Redesigning a minibinder against an ArsR family transcriptional regulator

Our target was an ArsR family transcriptional regulator, a member of a family of bacterial DNA-binding proteins, many of which respond to metal ions. Our binder was a minibinder of 64 residues. Here are the two sequences we began with.

Target, ArsR family transcriptional regulator: MRSASARHPEPIRREPRFRYSLPMASTEDPAPVSADVEALLRNPEGNLEAISETADLFKALATPSRLKMLLVLAHGEATVTHIVESTGLSQPLVSQHLKFLRGLHLVGVNRIGREAYYSLKDDHVAHIILDALAHTVELHEH
Starting binder: SDDELAASLRRYLRGFAEDGPEGLMAFMIILDNLGNPRIRAIAREYYSRHDDEDSREMLAAVEA

Computed backbone of the complex, before any changes:
């Protein structure tokens, strides 16, 4: 009977599967970093723009309202209306936060028909957020 | 403090290159501090002088 319910198209936003698996990295070495990142590990002053942009990423994550929006997007793409309903923020404020996040290249938009669907720009942003939350939850377990 | 935050916002707005790092910092300060009447006043003063859609959208967010 449960397979029969899968015959109905579900609303786009209902119960999206996470695109990003929870980190298995707690038991293994992290993925190799690029040659450019390796150069920064040896000489952090070699690309001050990359350091500054990385700091801006952490600033963008440091606000609970914006973090809640990013968590909605970690579930999958979402419209402004979906983000408003999920976060309780006003629509003008959600729109401004999305514009800010797009300015930092953390969020992208895909327009399909009359709808704008927002998503995290890449897997790195999602993994940073989810790893930080996993860390926080683990602190409270011990 | 409020005084330090307002001073930072004014500094970023004076040195503002549109879409540059300073503009994004000013933008973030405003969005993260809309409960602060002084930040709202600074934002209203800055954006009310412009007659474009982005400024009108920011002013709408300030009032929401």
């Amino acid at each position: 009977m449960r397979s029969a319910s899968a015959r109905h198209p579900e609303p786009i936003r209902r119960e999206p599967r996470f695109r990003y698996s929870l980190p298995m990295a707690s038991t293994e070495d992290p993925a190799p970093v690029s040659a450019d990142v390796e150069a920064l590990l040896r000489n952090p002053e070699g690309n001050l723009e990359a350091i500054s942009e990385t700091a801006d990423l952490f600033k963008a994550l440091a606000t609970p309202s914006r973090l809640k929006m990013l968590l909605v997007l970690a579930h999958g793409e979402a419209t402004v209306t979906h983000i408003v309903e999920s976060t309780g923020l006003s629509q003008p404020l959600v729109s401004q936060h999305l514009k800010f996040l797009r300015g930092l290249h953390l969020v992208g938009v895909n327009r399909i028909g009359r709808e704008a669907y927002y998503s995290l720009k890449d897997d790195h942003v999602a993994h940073i957020i989810l790893d930080a939350l996993a860390h926080t939850v683990e602190l409270h377990e011990h | 403090s409020d005084d330090e935050l307002a001073a930072s916002l004014r500094r970023y707005l004076r040195g503002f290159a549109e879409d540059g790092p300073e503009g994004l910092m000013a933008f973030m300060i405003i969005l993260d501090n809309l409960g602060n009447p002084r930040i709202r006043a600074i934002a209203r003063e800055y954006y009310s002088r412009h007659d474009d859609e982005d400024s009108r959208e920011m002013l709408a967010a300030v009032e929401a």

Every structure and every verdict on binding in this talk was computed from modeled complexes of the two proteins; none was measured.

The site lay mostly on helices of the target. F100 and G103 offered a nonpolar patch, with Q96, H97 and K99 close by and P92 at one edge. K59, T63 and R66 formed another side, and K99 and R66 made the surface positively charged in places. The starting binder met this site with two helices. From helix 2, L24, F27, M28 and L31 lay against F100 and its neighbors, while D32 hydrogen-bonded to T63 and formed a salt bridge with R66. From helix 4, D54 and E57 formed salt bridges with K99, and A61 sat against P92 and Q96. Each trial changed the best design so far, which I will call the incumbent.

1. The first trial made one replacement in the middle of binder helix 2, F27R. It was predicted to stabilize the complex by a large margin, and it became the incumbent. F27 had packed against target residues Q96, K99 and F100. R27 kept the contacts with K99 and F100 and added a hydrogen bond to Q96. It also brought a positive charge close to K99, which is normally unfavorable, but binder residue E18 now formed a salt bridge with K99 and D54 gained a hydrogen bond to Q96. The likely benefit was that arginine could serve the polar Q96 while still lying against the ring of F100.

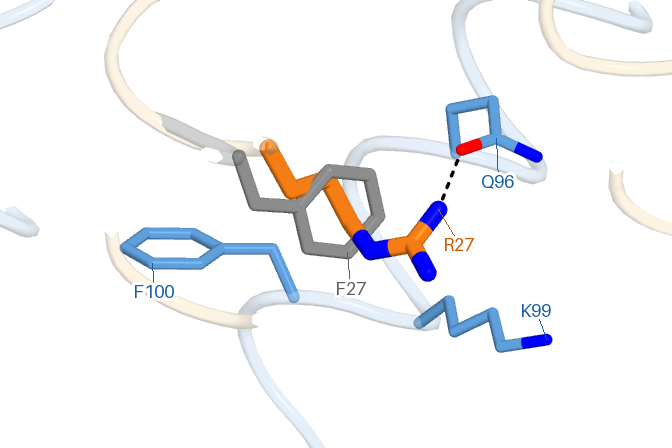
Close-up of F27R, with the old side chain in gray, the new one in orange and target residues Q96, K99 and F100 in blue. These views use one predicted model apiece and draw its polar contacts as dashes; the text goes by what most predictions agree on, which may be fewer bonds.

2. The next trial combined three replacements: R27F on helix 2, with D54E and A60S on helix 4. Predicted binding was much weaker, and the incumbent stayed. In the incumbent, R27 hydrogen-bonded to Q96, D54 held both Q96 and K99, and A60 rested on P92. The model of the new design was too uncertain to show what replaced those contacts. R27F restored the starting residue, but D54E and A60S came with it, so the loss cannot be assigned to any one of them.

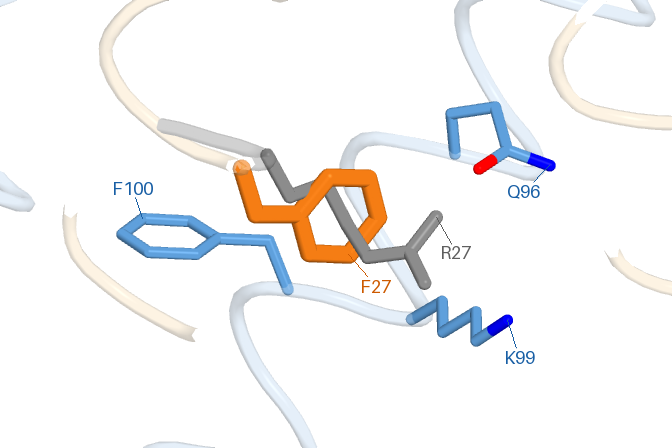
Close-up of R27F, with target residues Q96, K99 and F100.

3. Here a single replacement was made on helix 3 of the binder, R40K. Predicted affinity was about the same, and the incumbent was kept. Neither R40 nor K40 had a steady contact with the target, and the positive charge was preserved, so a small effect is unsurprising. The salt bridge between the binder's E18 and the target's K99 was absent from the new model, apparently at little cost.

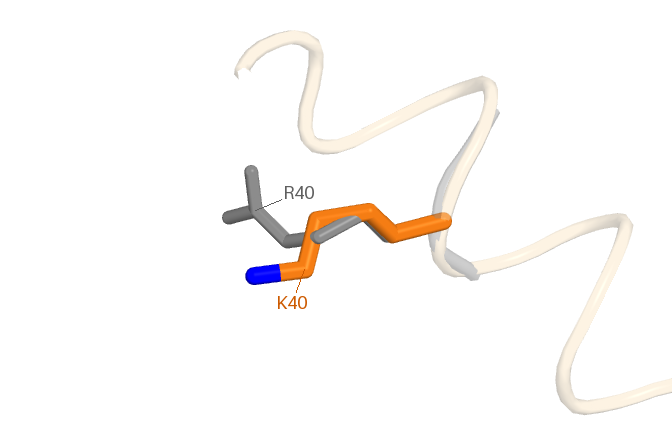
Close-up of R40K, where no target residue is close enough to be drawn.

4. This trial joined R27H on helix 2 to D54E and E57I on helix 4. The combination was predicted to destabilize the complex severely, so the incumbent did not change. Before the change, R27 and D54 both hydrogen-bonded to Q96, D54 also paired with K99, and E57 touched P92 and S95 and hydrogen-bonded to Q96. Again the new interface was not modeled with confidence. E57I did remove a negative charge near K99, which may have hurt, but three replacements arrived together and none can be singled out.

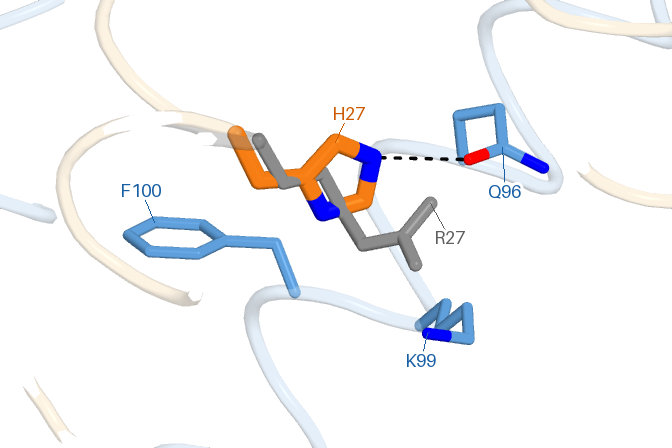
Close-up of R27H, with target residues Q96, K99 and F100.

5. Three replacements were made again: E18T in a loop, R27G on helix 2 and M58F on helix 4. The result was less likely to bind, by the model, and the incumbent remained. T18 lost the salt bridge that E18 had made with K99. G27, with no side chain to offer, kept only a marginal contact with F100, where R27 had also reached Q96 and K99. F58 held on to Q96, as M58 had, and added F100. Nearby, L24 and M25 picked up new target contacts, while D54 lost its hydrogen bond to Q96. The missing arginine side chain probably contributed, though the trial does not isolate it.

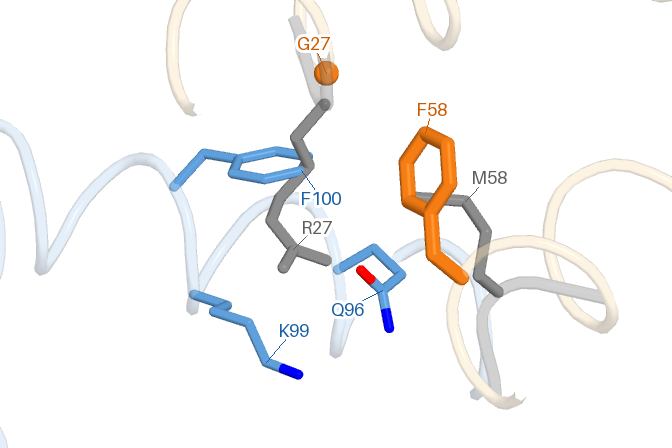
Close-up of R27G and M58F, with target residues Q96, K99 and F100.

6. The replacements here were M28Q on helix 2, with R40K and Y47L on helix 3. Together they were predicted to boost binding by a large margin, and all three were carried forward in a new incumbent. Q28 lay against F100, just as M28 had. Positions 40 and 47 had no steady target contact before or after. Elsewhere, E57 gained a salt bridge with K99, E18 lost its own, and R27 was no longer crowded against K99. R40K alone had made little difference in trial 3, so M28Q, Y47L or the combination seems the likelier source. The direct contacts of the changed residues do not explain the size of the gain.

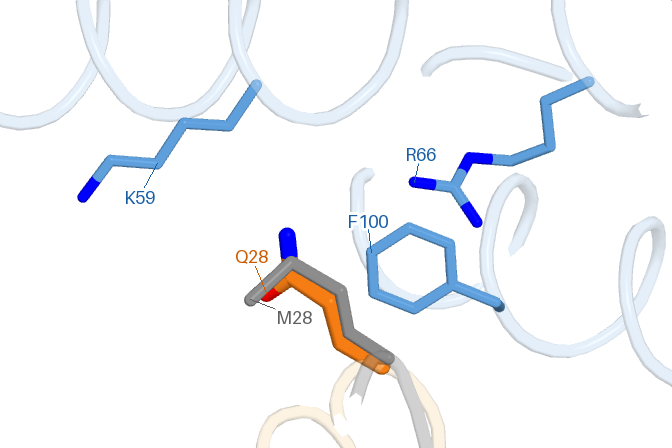
Close-up of M28Q, with target residues K59, R66 and F100.

7. Next came one replacement near the end of helix 4, A61F. Predicted affinity was far lower, and the incumbent stood. A61 had sat against P92 and L93. F61 touched both and reached Q96 as well, so the new side chain made more contacts of its own. Its neighbors made fewer: D54 lost its hydrogen bond to Q96, and E57 lost its contact with P92 and its hydrogen bond to S95. A plausible reading is that the bulky ring was too large for this spot and disturbed the polar contacts beside it.

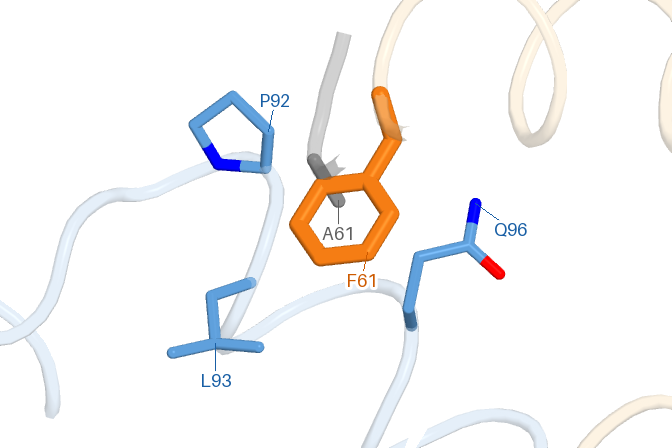
Close-up of A61F, with target residues P92, L93 and Q96.

8. This trial also changed helix 4, with the single replacement M58T. It was predicted to diminish binding strongly, and the incumbent was retained. M58 had packed against Q96. T58 still touched Q96 and even hydrogen-bonded to it, while E57 lost its contact with P92. An added hydrogen bond was evidently no guarantee of a better prediction. The smaller threonine offered less nonpolar surface than methionine, which may be part of the reason.

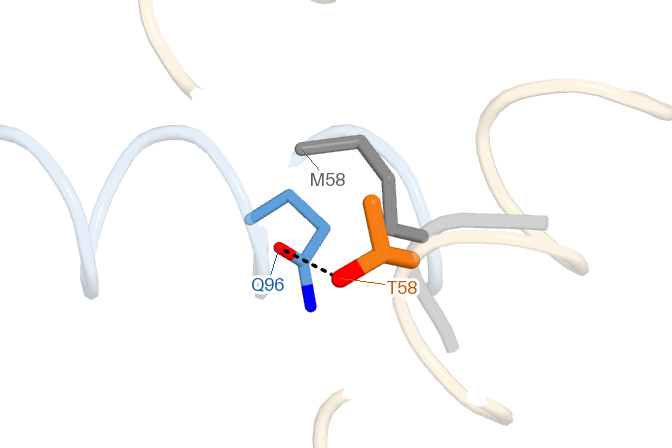
Close-up of M58T, with target residue Q96.

9. Three replacements were tested together: E4A on helix 1, and L31F and D32Y on helix 2. Predicted binding was much weaker, leaving the incumbent in place. E4 had no steady target contact, and neither did A4. F31 kept the contacts of L31 with Q96 and H97 and added F100. D32 had held T63 by a hydrogen bond and R66 by a salt bridge. Y32 instead packed against K59, A60 and F100 and hydrogen-bonded to the backbone of A60. Losing the negative charge opposite R66 is a reasonable suspect, but L31F was changed at the same time.

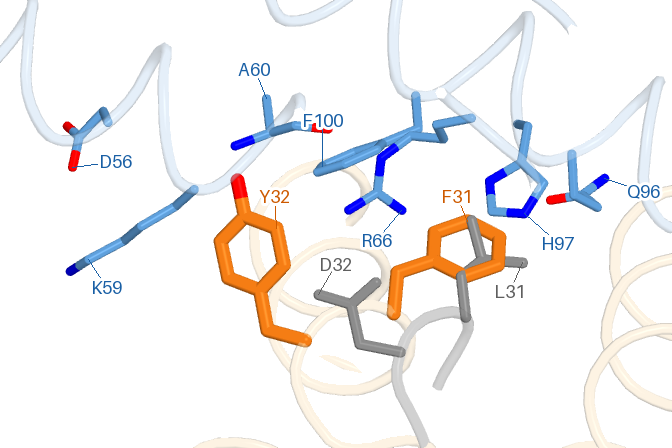
Close-up of L31F and D32Y, with target residues including K59, A60, R66, Q96, H97 and F100.

10. A single replacement on helix 4 followed, D54S. The complex was predicted to be greatly destabilized, and the incumbent held. D54 had hydrogen-bonded to Q96 and formed a salt bridge with K99. S54 kept only a hydrogen bond to K99. R27 again came close to K99, and E57 lost its contacts with P92 and S95. Serine is polar but uncharged, so the likely cost was the loss of a negative charge facing a lysine.

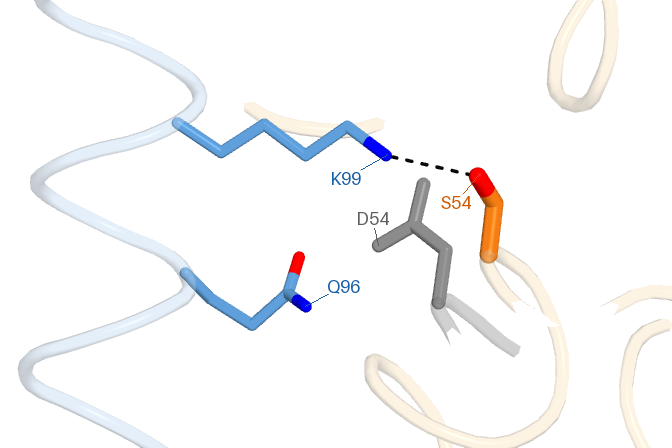
Close-up of D54S, with target residues Q96 and K99.

11. Helix 2 then took three replacements at once: L24N, Q28V and D32S. The new design was far less likely to bind, by the model, and was set aside. L24 had packed against F100 and G103. N24 stayed on F100 and hydrogen-bonded to its backbone, but lost G103. V28 touched F100, as Q28 had. S32 was left with only slight contact with T63 and R66, where D32 had made a hydrogen bond and a salt bridge. The loss of charge at position 32 may have mattered, though the three effects cannot be separated.

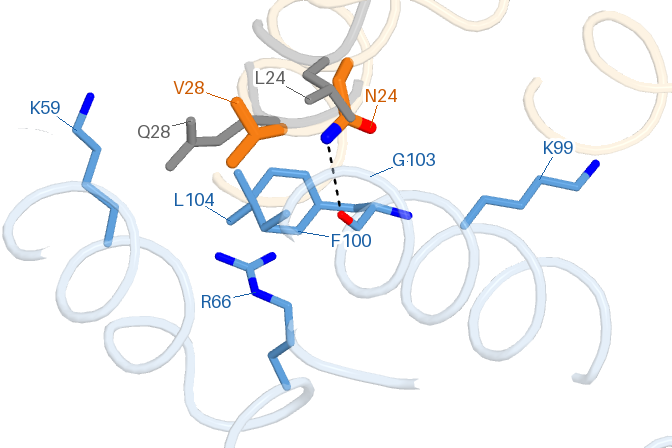
Close-up of L24N and Q28V, with target residues including K59, K99, F100, G103 and L104.

12. Position 27 was changed by itself in this trial, R27D. Predicted affinity was much lower, and the incumbent stayed. On charge alone, an aspartate near K99 might have looked attractive. In the model, however, D27 had only a slight contact with F100, and the hydrogen bond from R27 to Q96 was gone. D54 and E57 lost hydrogen bonds too, although L31 and A61 gained contacts. The shorter side chain probably could not replace what the long arginine had reached.

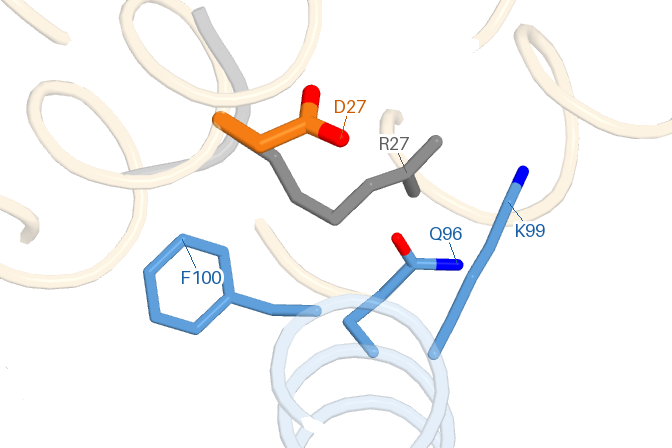
Close-up of R27D, with target residues Q96, K99 and F100.

13. This trial paired Q28F on helix 2 with D54T and A60V on helix 4. It was predicted to weaken binding by a large margin, and the incumbent did not change. F28 packed against F100 and added K59. V60 stayed on P92, as A60 had. T54 had only a faint contact with K99, in place of the salt bridge and the hydrogen bond to Q96 that D54 had made. The loss of negative charge at position 54 fits the result, but the other two replacements may have contributed.

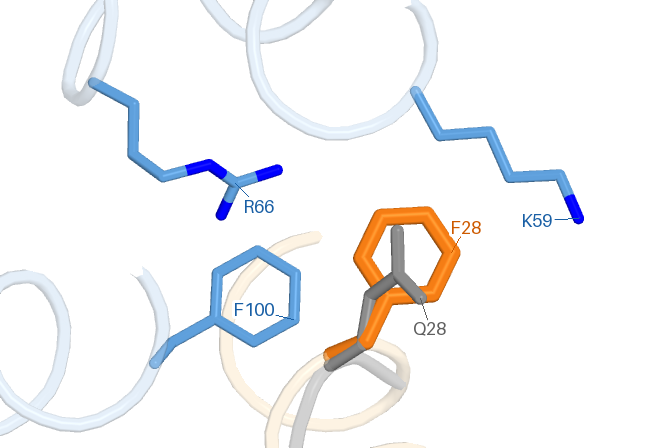
Close-up of Q28F, with the old binder laid onto the new pose and target residues K59, R66 and F100 shown.

14. The replacements were L24M and Q28E on helix 2 and D54A on helix 4. Predicted binding was again far weaker, and the incumbent remained. M24 kept F100 and G103 and added L104. E28 stayed against F100. A54 could do little more than graze K99, and the contacts of E57 with P92 and S95 disappeared. Alanine cannot form a salt bridge, which is the simplest explanation available, though not one that this trial isolates.

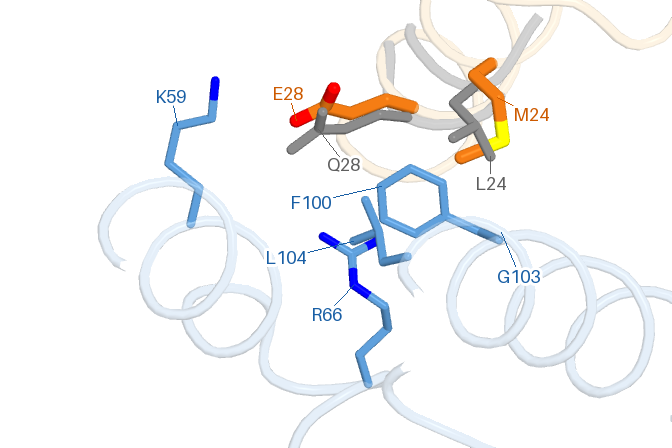
Close-up of L24M and Q28E, with target residues K59, R66, F100, G103 and L104.

15. Here E18M in the loop was combined with Q28M and L31Q on helix 2. The combination was predicted to destabilize the complex badly, and the incumbent was kept. E18 had no steady target contact in the incumbent, Q28 lay against F100, and L31 packed against Q96 and H97. The new pose was not reliable enough to read contacts from. L31Q put a polar side chain where a nonpolar one had been, which may have hurt, but its share is unknown.

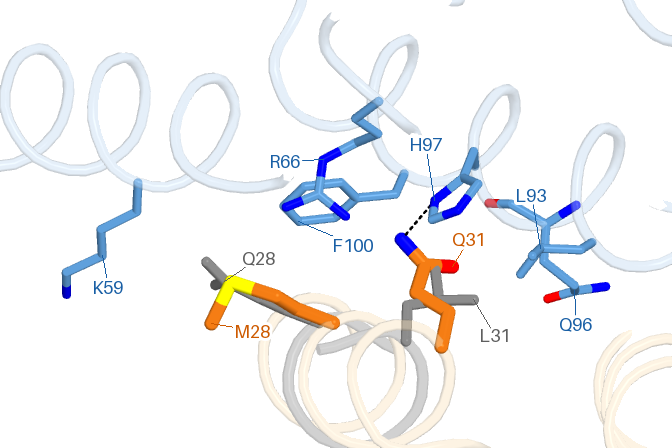
Close-up of L31Q and Q28M, with target residues including K59, Q96, H97 and F100.

16. One replacement was made near the start of helix 2, L24A. Predicted affinity was plainly lower, and the incumbent stayed. L24 had packed against F100 and G103, whereas A24 hardly reached F100. The natural inference is that the smaller side chain gave up nonpolar contact.

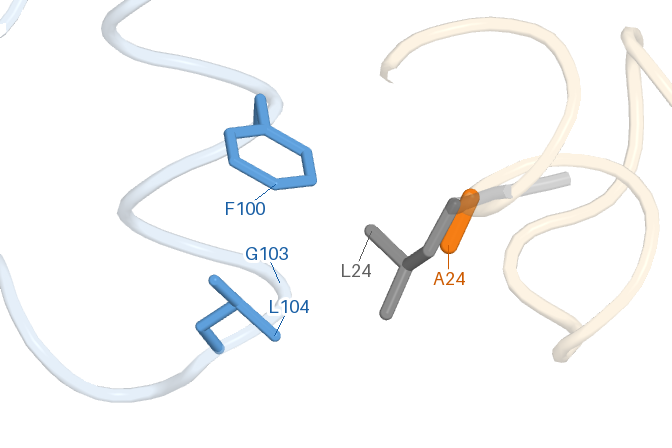
Close-up of L24A, with target residues F100, G103 and L104.

17. Position 27 was changed alone once more, this time with R27I. The design was less likely to bind, by the model, a clear drop, and the incumbent was not displaced. I27 still packed against F100 but lost K99 and the hydrogen bond to Q96. D54 lost its hydrogen bond to Q96 as well, and E57 lost contacts with P92 and S95. Isoleucine could supply nonpolar contact but not the polar one, which probably accounts for part of the drop.

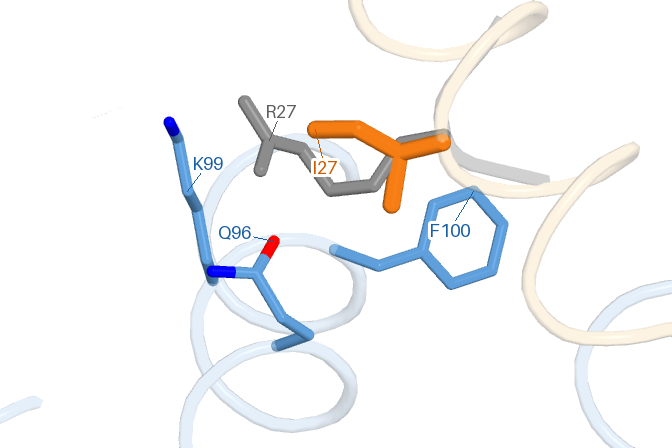
Close-up of R27I, with target residues Q96, K99 and F100.

18. This trial brought together Q28L on helix 2, R49E on helix 3 and M58F on helix 4. It was predicted to diminish binding strongly, and the incumbent stayed. L28 packed against F100 and added K59. Position 49 had no steady target contact with either residue, and F58 touched Q96 as M58 had. Yet D54 lost its hydrogen bond to Q96, and E57 lost P92 and its hydrogen bond to S95. The changed residues' own contacts do not explain the result.

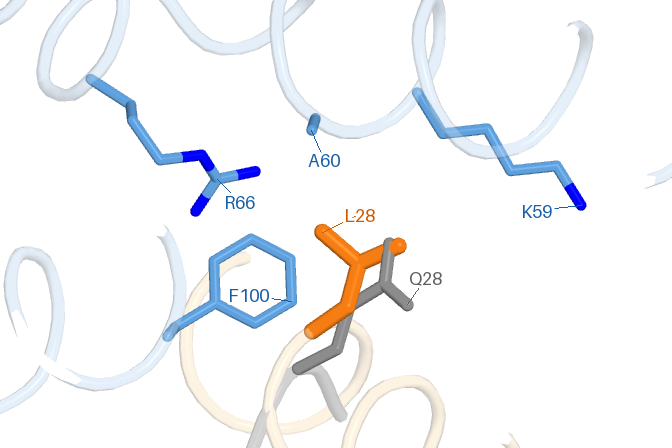
Close-up of Q28L, with target residues K59, A60, R66 and F100.

The best design overall was therefore the incumbent from trial 6, which carried F27R, M28Q, R40K and Y47L. Its predicted affinity was far higher than that of the starting binder, and its interface was modeled with confidence.

Best design: SDDELAASLRRYLRGFAEDGPEGLMARQIILDNLGNPRIKAIAREYLSRHDDEDSREMLAAVEA

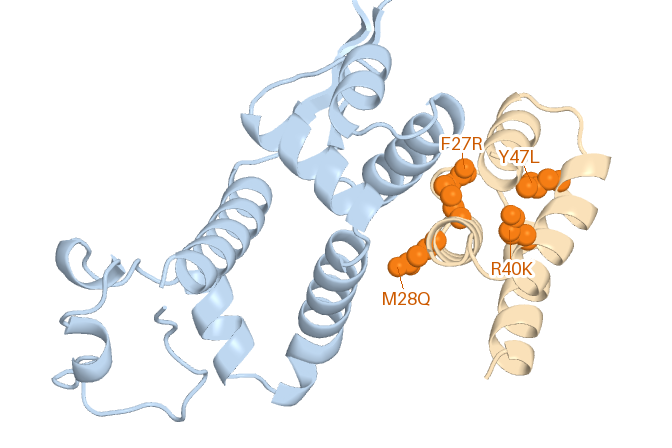
The whole final complex, with the target in pale blue, the binder in pale orange and the side chains that differ from the start as orange spheres.

What, then, does this target want from a binder? The predictions favor a helix with a nonpolar residue at its start, facing F100 and G103. L24 filled that role, and cutting it back to alanine cost predicted affinity. At position 27 they favor arginine, which is long enough to lie along F100 and K99 and polar enough to hydrogen-bond to Q96. Phenylalanine in the starting design, and aspartate and isoleucine in single replacements, all fared worse.

On helix 4, the predictions favor aspartate at position 54, facing K99 and Q96. Serine alone was much worse there, and designs with alanine or threonine also fell, in company with other changes. Glutamate appeared only in combinations that failed to give a reliable model, so negative charge by itself may not be enough. Position 58 favors methionine over threonine; phenylalanine was tried only in mixed company. Position 61 favors a small residue against P92 and L93, and a large aromatic ring there is best avoided.

Other lessons are less certain. D32, paired with R66 and T63, and L31, against Q96 and H97, look worth keeping, but both were changed only alongside other residues. E57 met P92, S95, Q96 and K99 in the best design, and its contacts often vanished when predictions worsened, yet it was never tested alone. Glutamine at position 28 belonged to the best design, although no trial isolated its effect.

The broader advice is to judge a replacement by the whole interface. Several side chains gained contacts of their own in designs predicted to bind worse. For this site, the predictions favor keeping the nonpolar contact with F100, the polar contacts with Q96 and the negative charge facing K99 together.